Shaping a minibinder against a Levilactobacillus protein

The target is a predicted transcriptional regulator from Levilactobacillus, or possibly one domain of it: MDDEQKKLFKKLPTDSLVLGIGDVAAATGVSQSQLRYWERKGYIQSQAVNDGGNRKFTYKTLIQVQQIKFFLDDGYTLVGAVKQAKRRRDYFDKLRDFFTSRFEHLELADDAVEIDLGVFDPQPDQRLVADQVGDHWQFRLVPLE

The starting binder has 67 residues: MSEEERRRLRRLAELLFALIEFAAEMRIYAAIRSGDDDPEAIAEIIRMSGNMERELQRRIREMEEEE

The two are predicted to dock like this:
Amino acid sequence: MDDEQKKLFKKLPTDSLVLGIGDVAAATGVSQSQLRYWERKGYIQSQAVNDGGNRKFTYKTLIQVQQIKFFLDDGYTLVGAVKQAKRRRDYFDKLRDFFTSRFEHLELADDAVEIDLGVFDPQPDQRLVADQVGDHWQFRLVPLE
Amino acid sequence: MSEEERRRLRRLAELLFALIEFAAEMRIYAAIRSGDDDPEAIAEIIRMSGNMERELQRRIREMEEEE
Repeated sequence: MDDEQKKLFKKLPTDSLVLGIGDVAAATGVSQSQLRYWERKGYIQSQAVNDGGNRKFTYKTLIQVQQIKFFLDDGYTLVGAVKQAKRRRDYFDKLRDFFTSRFEHLELADDAVEIDLGVFDPQPDQRLVADQVGDHWQFRLVPLE
Repeated sequence: MSEEERRRLRRLAELLFALIEFAAEMRIYAAIRSGDDDPEAIAEIIRMSGNMERELQRRIREMEEEE
């Protein structure tokens, strides 16, 4: 992943695009009355509006609603679904943090695949590289160049 | 399936669910940058992500039930 891609991950303004409750309901299959209830319970949050207009929701909230719906459809109680949605989001956030901090580059050659994972902290004159050998990935250390 | 294979399947599933969410988030970010971010386009990305997660969950449960 190059520097432009890293900036894309870190800098995108998820809060700048908001959706009305009707759009959230249509996208997720969660009724507007359910969404209002979830907001009252504090499971999701809307954006403040200064003119008393319709509720607005960020992309982050839209994804959260979809995840709660997923776990409800999988048989969880609402409280359980909220907890599982948060756990999965935390898992994704940590993976995202790892990729944006460690992933430098993927090199595809005719018969080789290499992933550069950056400086190897215990030996900081080395890069940590993952090579694909057959069906397996293995690590090696290479000098900084 | 053995207990080791079941644990590996569960670890793989968590990674695959995370990748599905990552792909959806990247598509949303790309839509914002390109100006193609009307509410219906975003809703479609979310619907597709949800469908992929439901299918993945179904496949995982089938594999677990084969023993």

The site is mostly helical. Binder helix 1 lies against target Tyr59, Tyr91 and Phe92 and nearby arginines, while helix 2 runs from target Ala27 past Gln66 and Phe70 to Asp74. All structures and outcomes here are computed, and none comes from a binding measurement. Each candidate is made from the best design so far, called the baseline. Residues belong to the binder unless introduced as the target's.

1. With E21K + E53K, the modelled interface deteriorates, and the binder cannot be placed reliably. Glu53 forms a salt bridge with target Arg88 in the baseline, and Glu21 lies near target Arg88 and Arg89. Lysines probably meet repulsion from this positive patch.

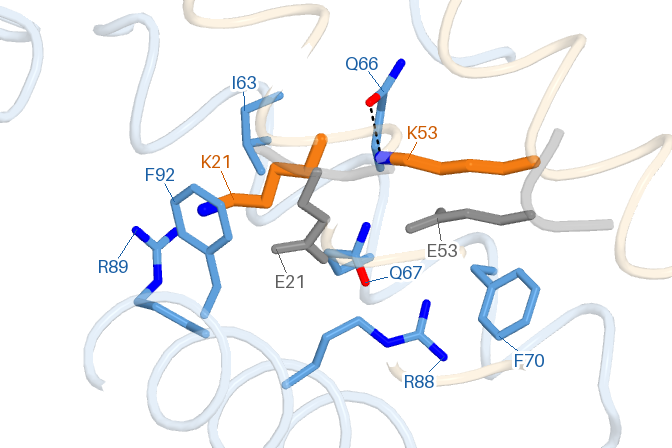
E21K + E53K, with old side chains gray, new ones orange, and target residues, including Gln67, Arg88 and Arg89, blue. Dashes in these pictures mark polar contacts in a single prediction; the text goes by what most predictions agree on, which may be fewer bonds.

2. F22D + D37S makes the modelled interface deteriorate. No dependable pose emerges, but the original Phe22 rests against target Phe92, and Asp37 against target Leu17. Replacing an aromatic ring with a charge beside a hydrophobic partner is a likely cost.

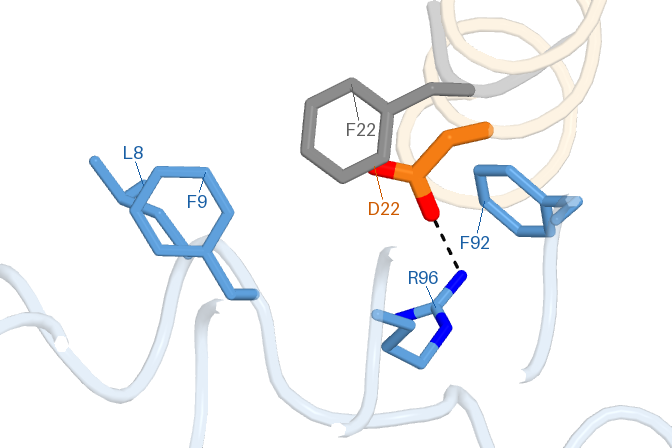
F22D beside target Leu8, Phe9, Phe92 and Arg96.

3. F22W + A24Q + M63L improves the modelled interface and becomes the baseline. The larger Trp22 keeps target Phe92 and reaches target Phe9, while Gln24 adds hydrogen bonds to target Tyr59 and Gln66. Either gain may offset the lost salt bridge between Glu25 and target Arg89. Position 63 makes no lasting contact before or after.

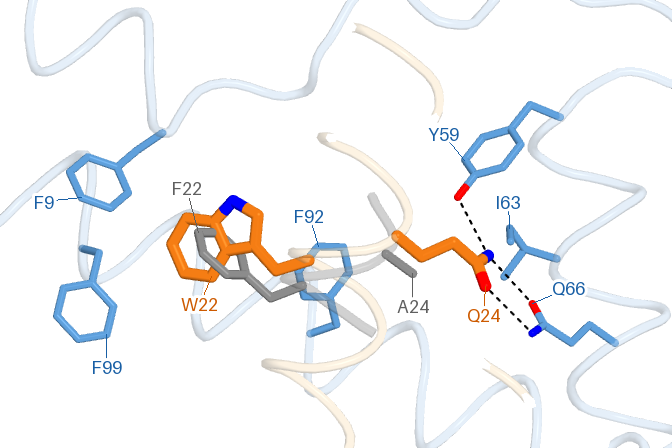
F22W + A24Q with target Phe9, Tyr59, Gln66 and Phe92.

4. The modelled interface improves with A43I + N51A, and both substitutions are carried forward. Ala43 touches only target Ala27, whereas isoleucine also covers target Asp23 and Ala26. Arg47 gains contact as Pro39 and Ile42 lose theirs. Since position 51 stays out of contact, fuller packing at 43 is the likelier explanation.

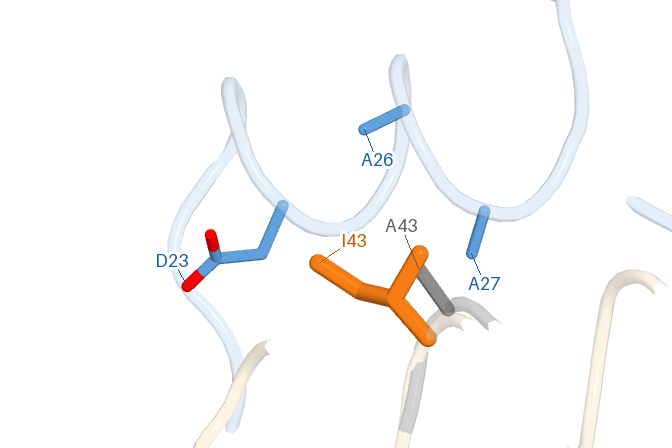
A43I against target Asp23, Ala26 and Ala27.

5. E25A + I43P causes the modelled interface to deteriorate sharply, leaving no trustworthy pose. Alanine cannot supply the salt bridge that Glu25 now makes with target Arg96. Proline removes the isoleucine side chain and, lacking a backbone amide hydrogen, may also disturb helix 2.

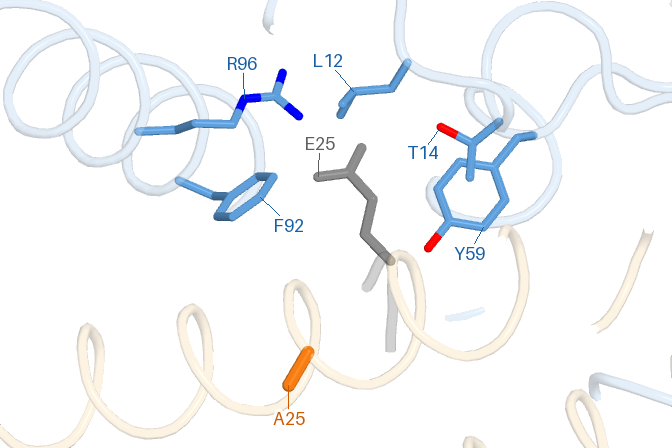
E25A, laid onto the baseline pose, near target Leu12, Tyr59 and Arg96.

6. With I28Q + I43Y, the modelled interface deteriorates greatly, and the binder's placement is uncertain. Glutamine puts a polar group where Ile28 meets target Thr14 and Tyr59, and tyrosine may be too bulky beside target Ala26 and Ala27.

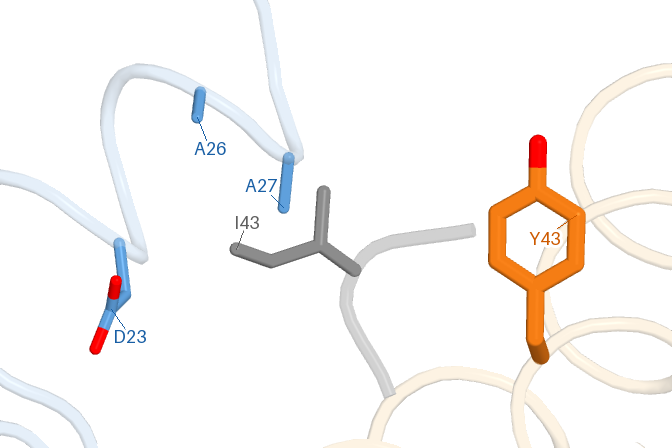
I43Y, laid onto the baseline pose, near target Asp23, Ala26 and Ala27.

7. The modelled interface deteriorates with I32T + Q57A. Thr32 loses hold of target Pro13, and Ala57 keeps target Phe70 but gives up packing and hydrogen bonding with target Asp74. New contacts elsewhere apparently fail to compensate.

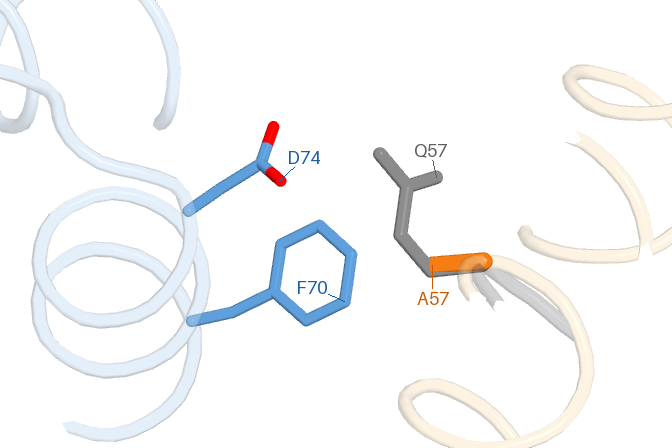
Q57A beside target Phe70 and Asp74.

8. For E53Q + Q57Y, the modelled interface deteriorates. Both positions keep their partners, and Gln53 even adds a hydrogen bond to target Arg88, so the contacts do not explain the result. Losing a negative charge near that arginine is one possibility.

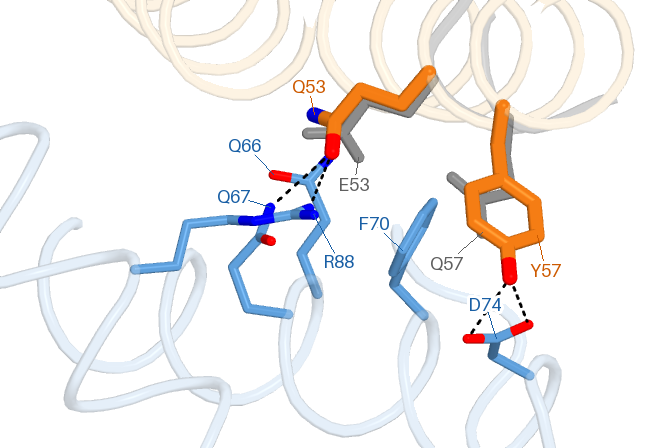
E53Q + Q57Y with target Gln67, Phe70, Asp74 and Arg88.

9. L15E + I32A makes the modelled interface deteriorate severely, with no reliable pose to inspect. Glutamate brings charge to a position bordering target Tyr91 and Leu95, while alanine is probably too short to reach target Pro13 as Ile32 does.

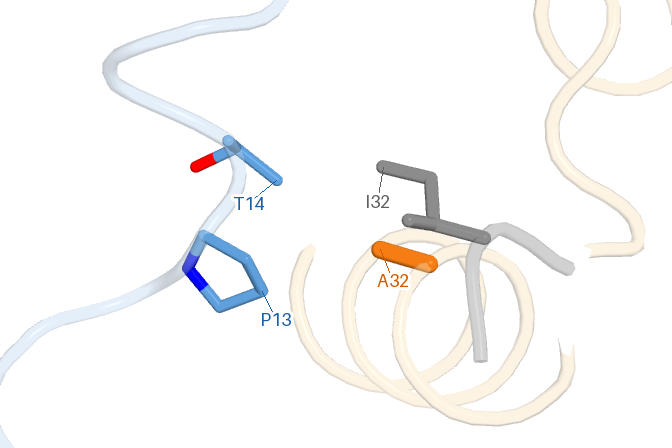
I32A near target Pro13 and Thr14.

10. Under E14F + E21P, the modelled interface deteriorates steeply. Phe14 only grazes target Tyr91, against which Glu14 rests. Pro21 touches target Arg88 but loses the glutamate's salt bridge to target Arg89 and its contact with target Phe92. Ala18 also loses its packing, suggesting that proline distorts helix 1.

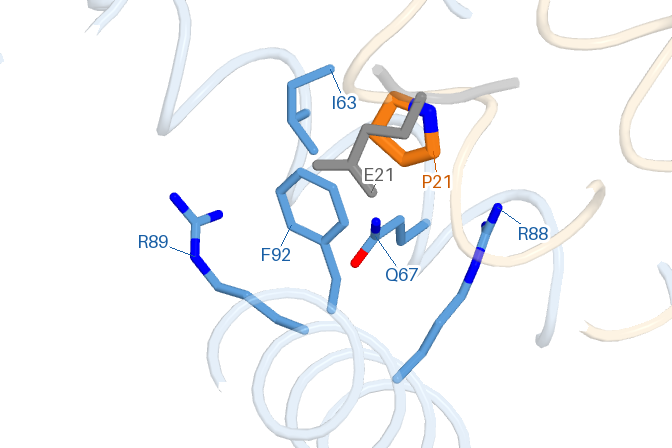
E21P among target Arg88, Arg89 and Phe92.

11. I28V + Q57N improves the modelled interface, giving a new baseline. Each side chain shortens but keeps its chemistry: Val28 still meets target Thr14 and Tyr59, and Asn57 still touches target Phe70 and hydrogen-bonds to target Asp74. Ile42 regains target Leu17, and the Ile46 backbone bonds to target Gln66, perhaps because the helices settle more closely.

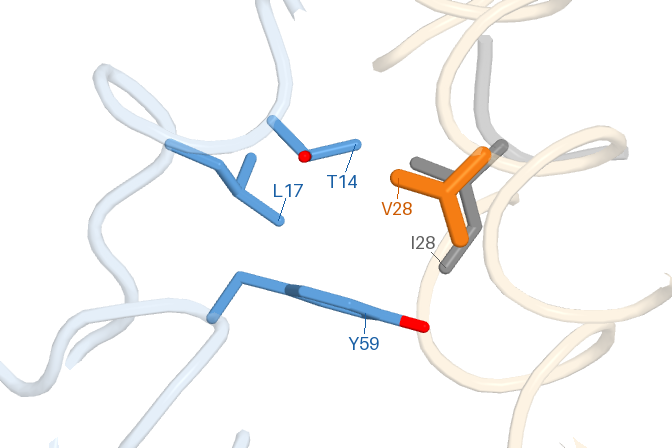
I28V with target Thr14, Leu17 and Tyr59.

12. The modelled interface deteriorates sharply with E14L + E25S + I46N. Leu14 retains target Tyr91, but Ser25 loses the salt bridge to target Arg96 and packing against target Phe92. Asn46 hydrogen-bonds to target Gln66 and the backbone of target Ala27, which may not repay the cost of placing an amide against target Leu62.

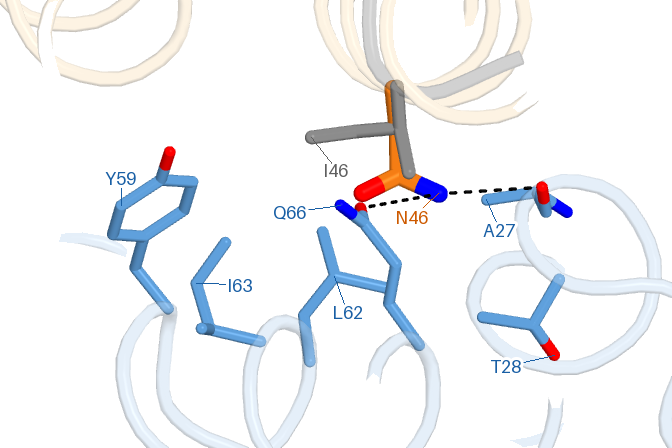
I46N near target Ala27, Leu62 and Gln66.

13. With I42L + I46L, the modelled interface deteriorates. The leucines keep the same partners, target Leu17 for position 42 and target Ala27, Leu62 and Gln66 for position 46. Arg47 slips off target Ala27, hinting that altered branching changes the fit, although the contacts explain little.

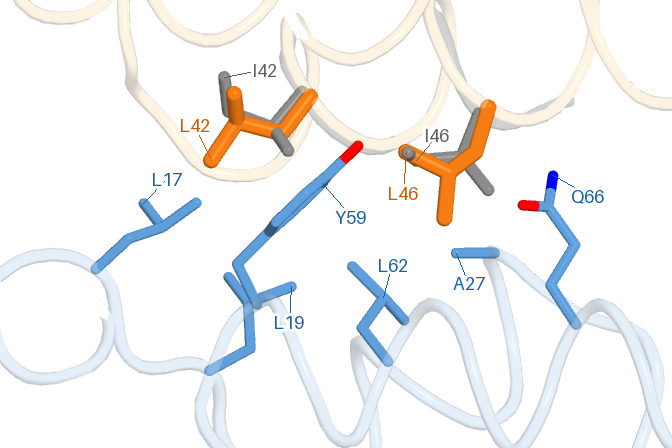
I42L + I46L beside target Leu17, Ala27, Leu62 and Gln66.

14. E21D + Y29S improves the modelled interface, and this candidate becomes the baseline. Asp21 keeps target Phe92 while gaining a hydrogen bond to target Gln67 and a salt bridge to target Arg88. Glu53 trades its own bond to that glutamine for a bridge to the same arginine. Ser29 retains target Pro13 but loses target Leu12, so a better-placed charge at 21 is the more plausible benefit.

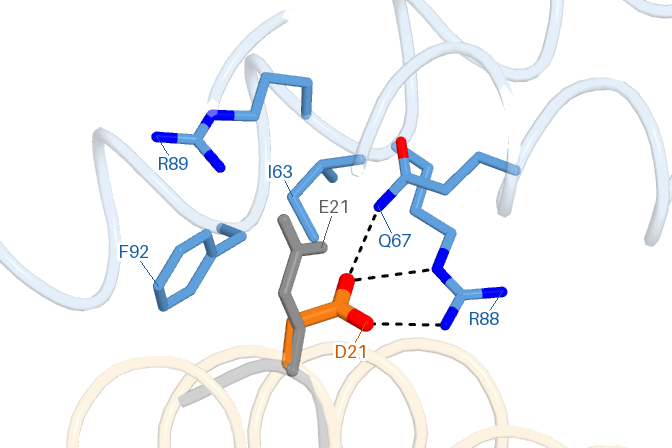
E21D with target Gln67, Arg88 and Phe92.

15. I46T + G50T leaves the modelled interface essentially unchanged, and the baseline stays. Thr46 exchanges packing against target Leu62 for target Gln66, to which Thr50 also hydrogen-bonds. The polar gain may balance the hydrophobic loss.

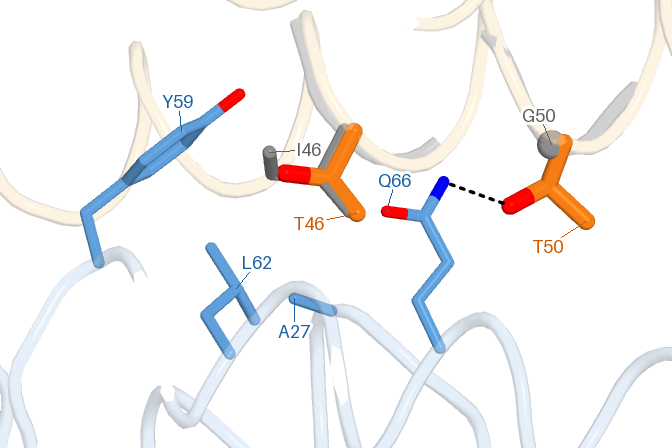
I46T + G50T near target Ala27, Leu62 and Gln66.

16. For E25R + I43P, the modelled interface deteriorates greatly. Arg25 finds a salt bridge with target Asp15 but sets a positive charge beside target Arg96, the glutamate's former partner. Pro43 retains only target Ala27, and Asp21 loses its polar contacts. Repulsion and thinner packing probably both contribute.

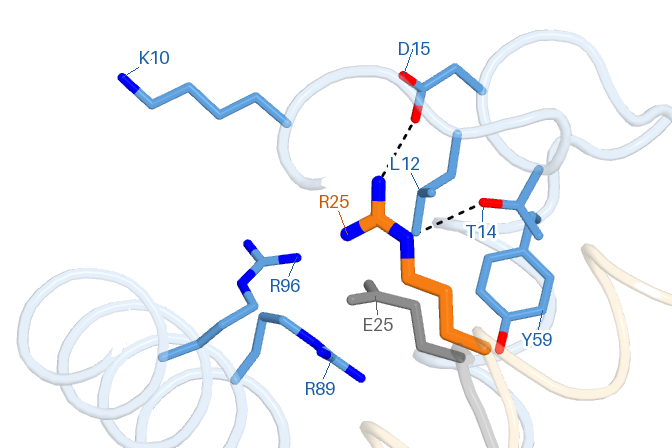
E25R among target Thr14, Asp15, Tyr59 and Arg96.

17. W22H + S29F + E53M makes the modelled interface deteriorate. His22 keeps target Phe92 but exchanges target Arg96 and Phe99 for target Leu8 and Phe9. Met53 still touches target Phe70, yet neither it nor Asp21 bridges to target Arg88. The added contact of Phe29 with target Leu12 appears insufficient to compensate.

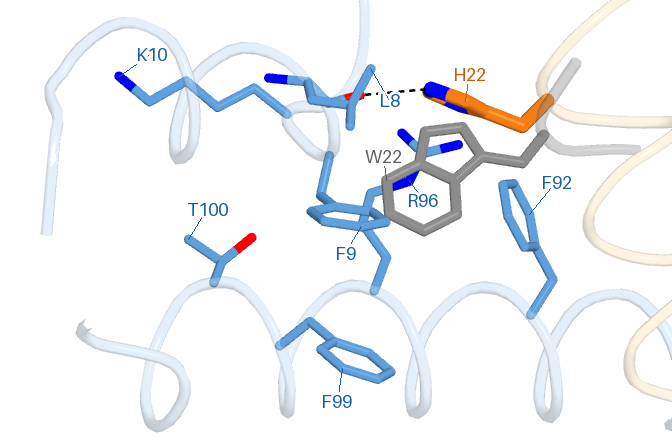
W22H with target Leu8, Phe9, Phe92 and Phe99.

18. The modelled interface holds about steady with E14R + D37A, which is not carried forward. Arg14 stays against target Tyr91 but loses the salt bridge to target Arg87, suggesting that this bridge is dispensable. Loop position 37 has no persistent contact in either form.

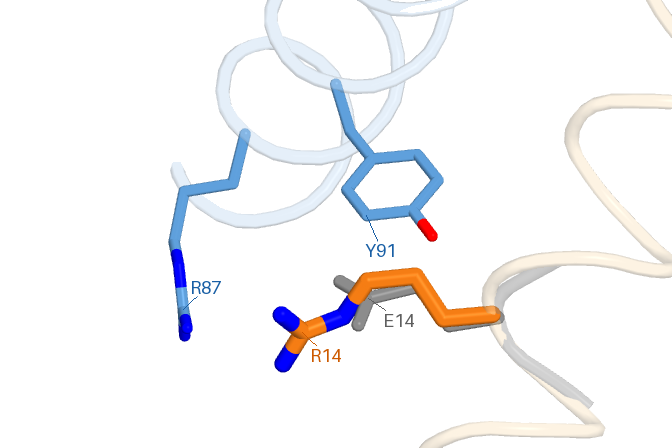
E14R beside target Arg87 and Tyr91.

The best design is candidate 14, carrying E21D + F22W + A24Q + I28V + Y29S + A43I + N51A + Q57N + M63L. Its interface is confidently predicted and greatly improved over the start. Its sequence is: MSEEERRRLRRLAELLFALIDWAQEMRVSAAIRSGDDDPEAIIEIIRMSGAMERELNRRIRELEEEE

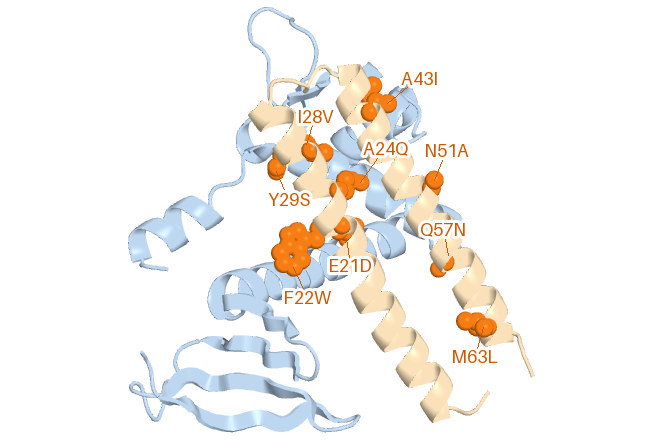
The final complex, with the target pale blue, the binder pale orange, and side chains that differ from the start as orange spheres.

Because the substitutions come in groups, preferences at single positions remain inferences. On helix 1, the predictions favor a large aromatic at 22 against target Phe92 and Phe99, a short acid at 21 for target Gln67 and Arg88, and glutamate at 25 for target Arg96. Gln24 supplies hydrogen bonds to target Tyr59 and Gln66. Branched hydrophobic residues, Val28 and Ile32, cover target Pro13, Thr14 and Tyr59. Phe17 and Ala18 also pack into the site, although neither is varied.

On helix 2, the predictions favor isoleucines at 42, 43 and 46 against target Leu17, Ala27 and Leu62, with threonine tolerated at 46 alongside Thr50. Glutamate at 53 suits target Arg88, and a small amide at 57 suits target Asp74, which also pairs with Arg61.

The changes to avoid, on these predictions, are proline within the helices, loss or reversal of the negative charge at 21, 25 or 53, a bulky ring at 43, and charged or polar replacements at 15, 22, 28 or 32. Extra hydrogen bonds alone do not ensure a better modelled interface, which seems to depend on close packing together with acids facing target Arg88 and Arg96.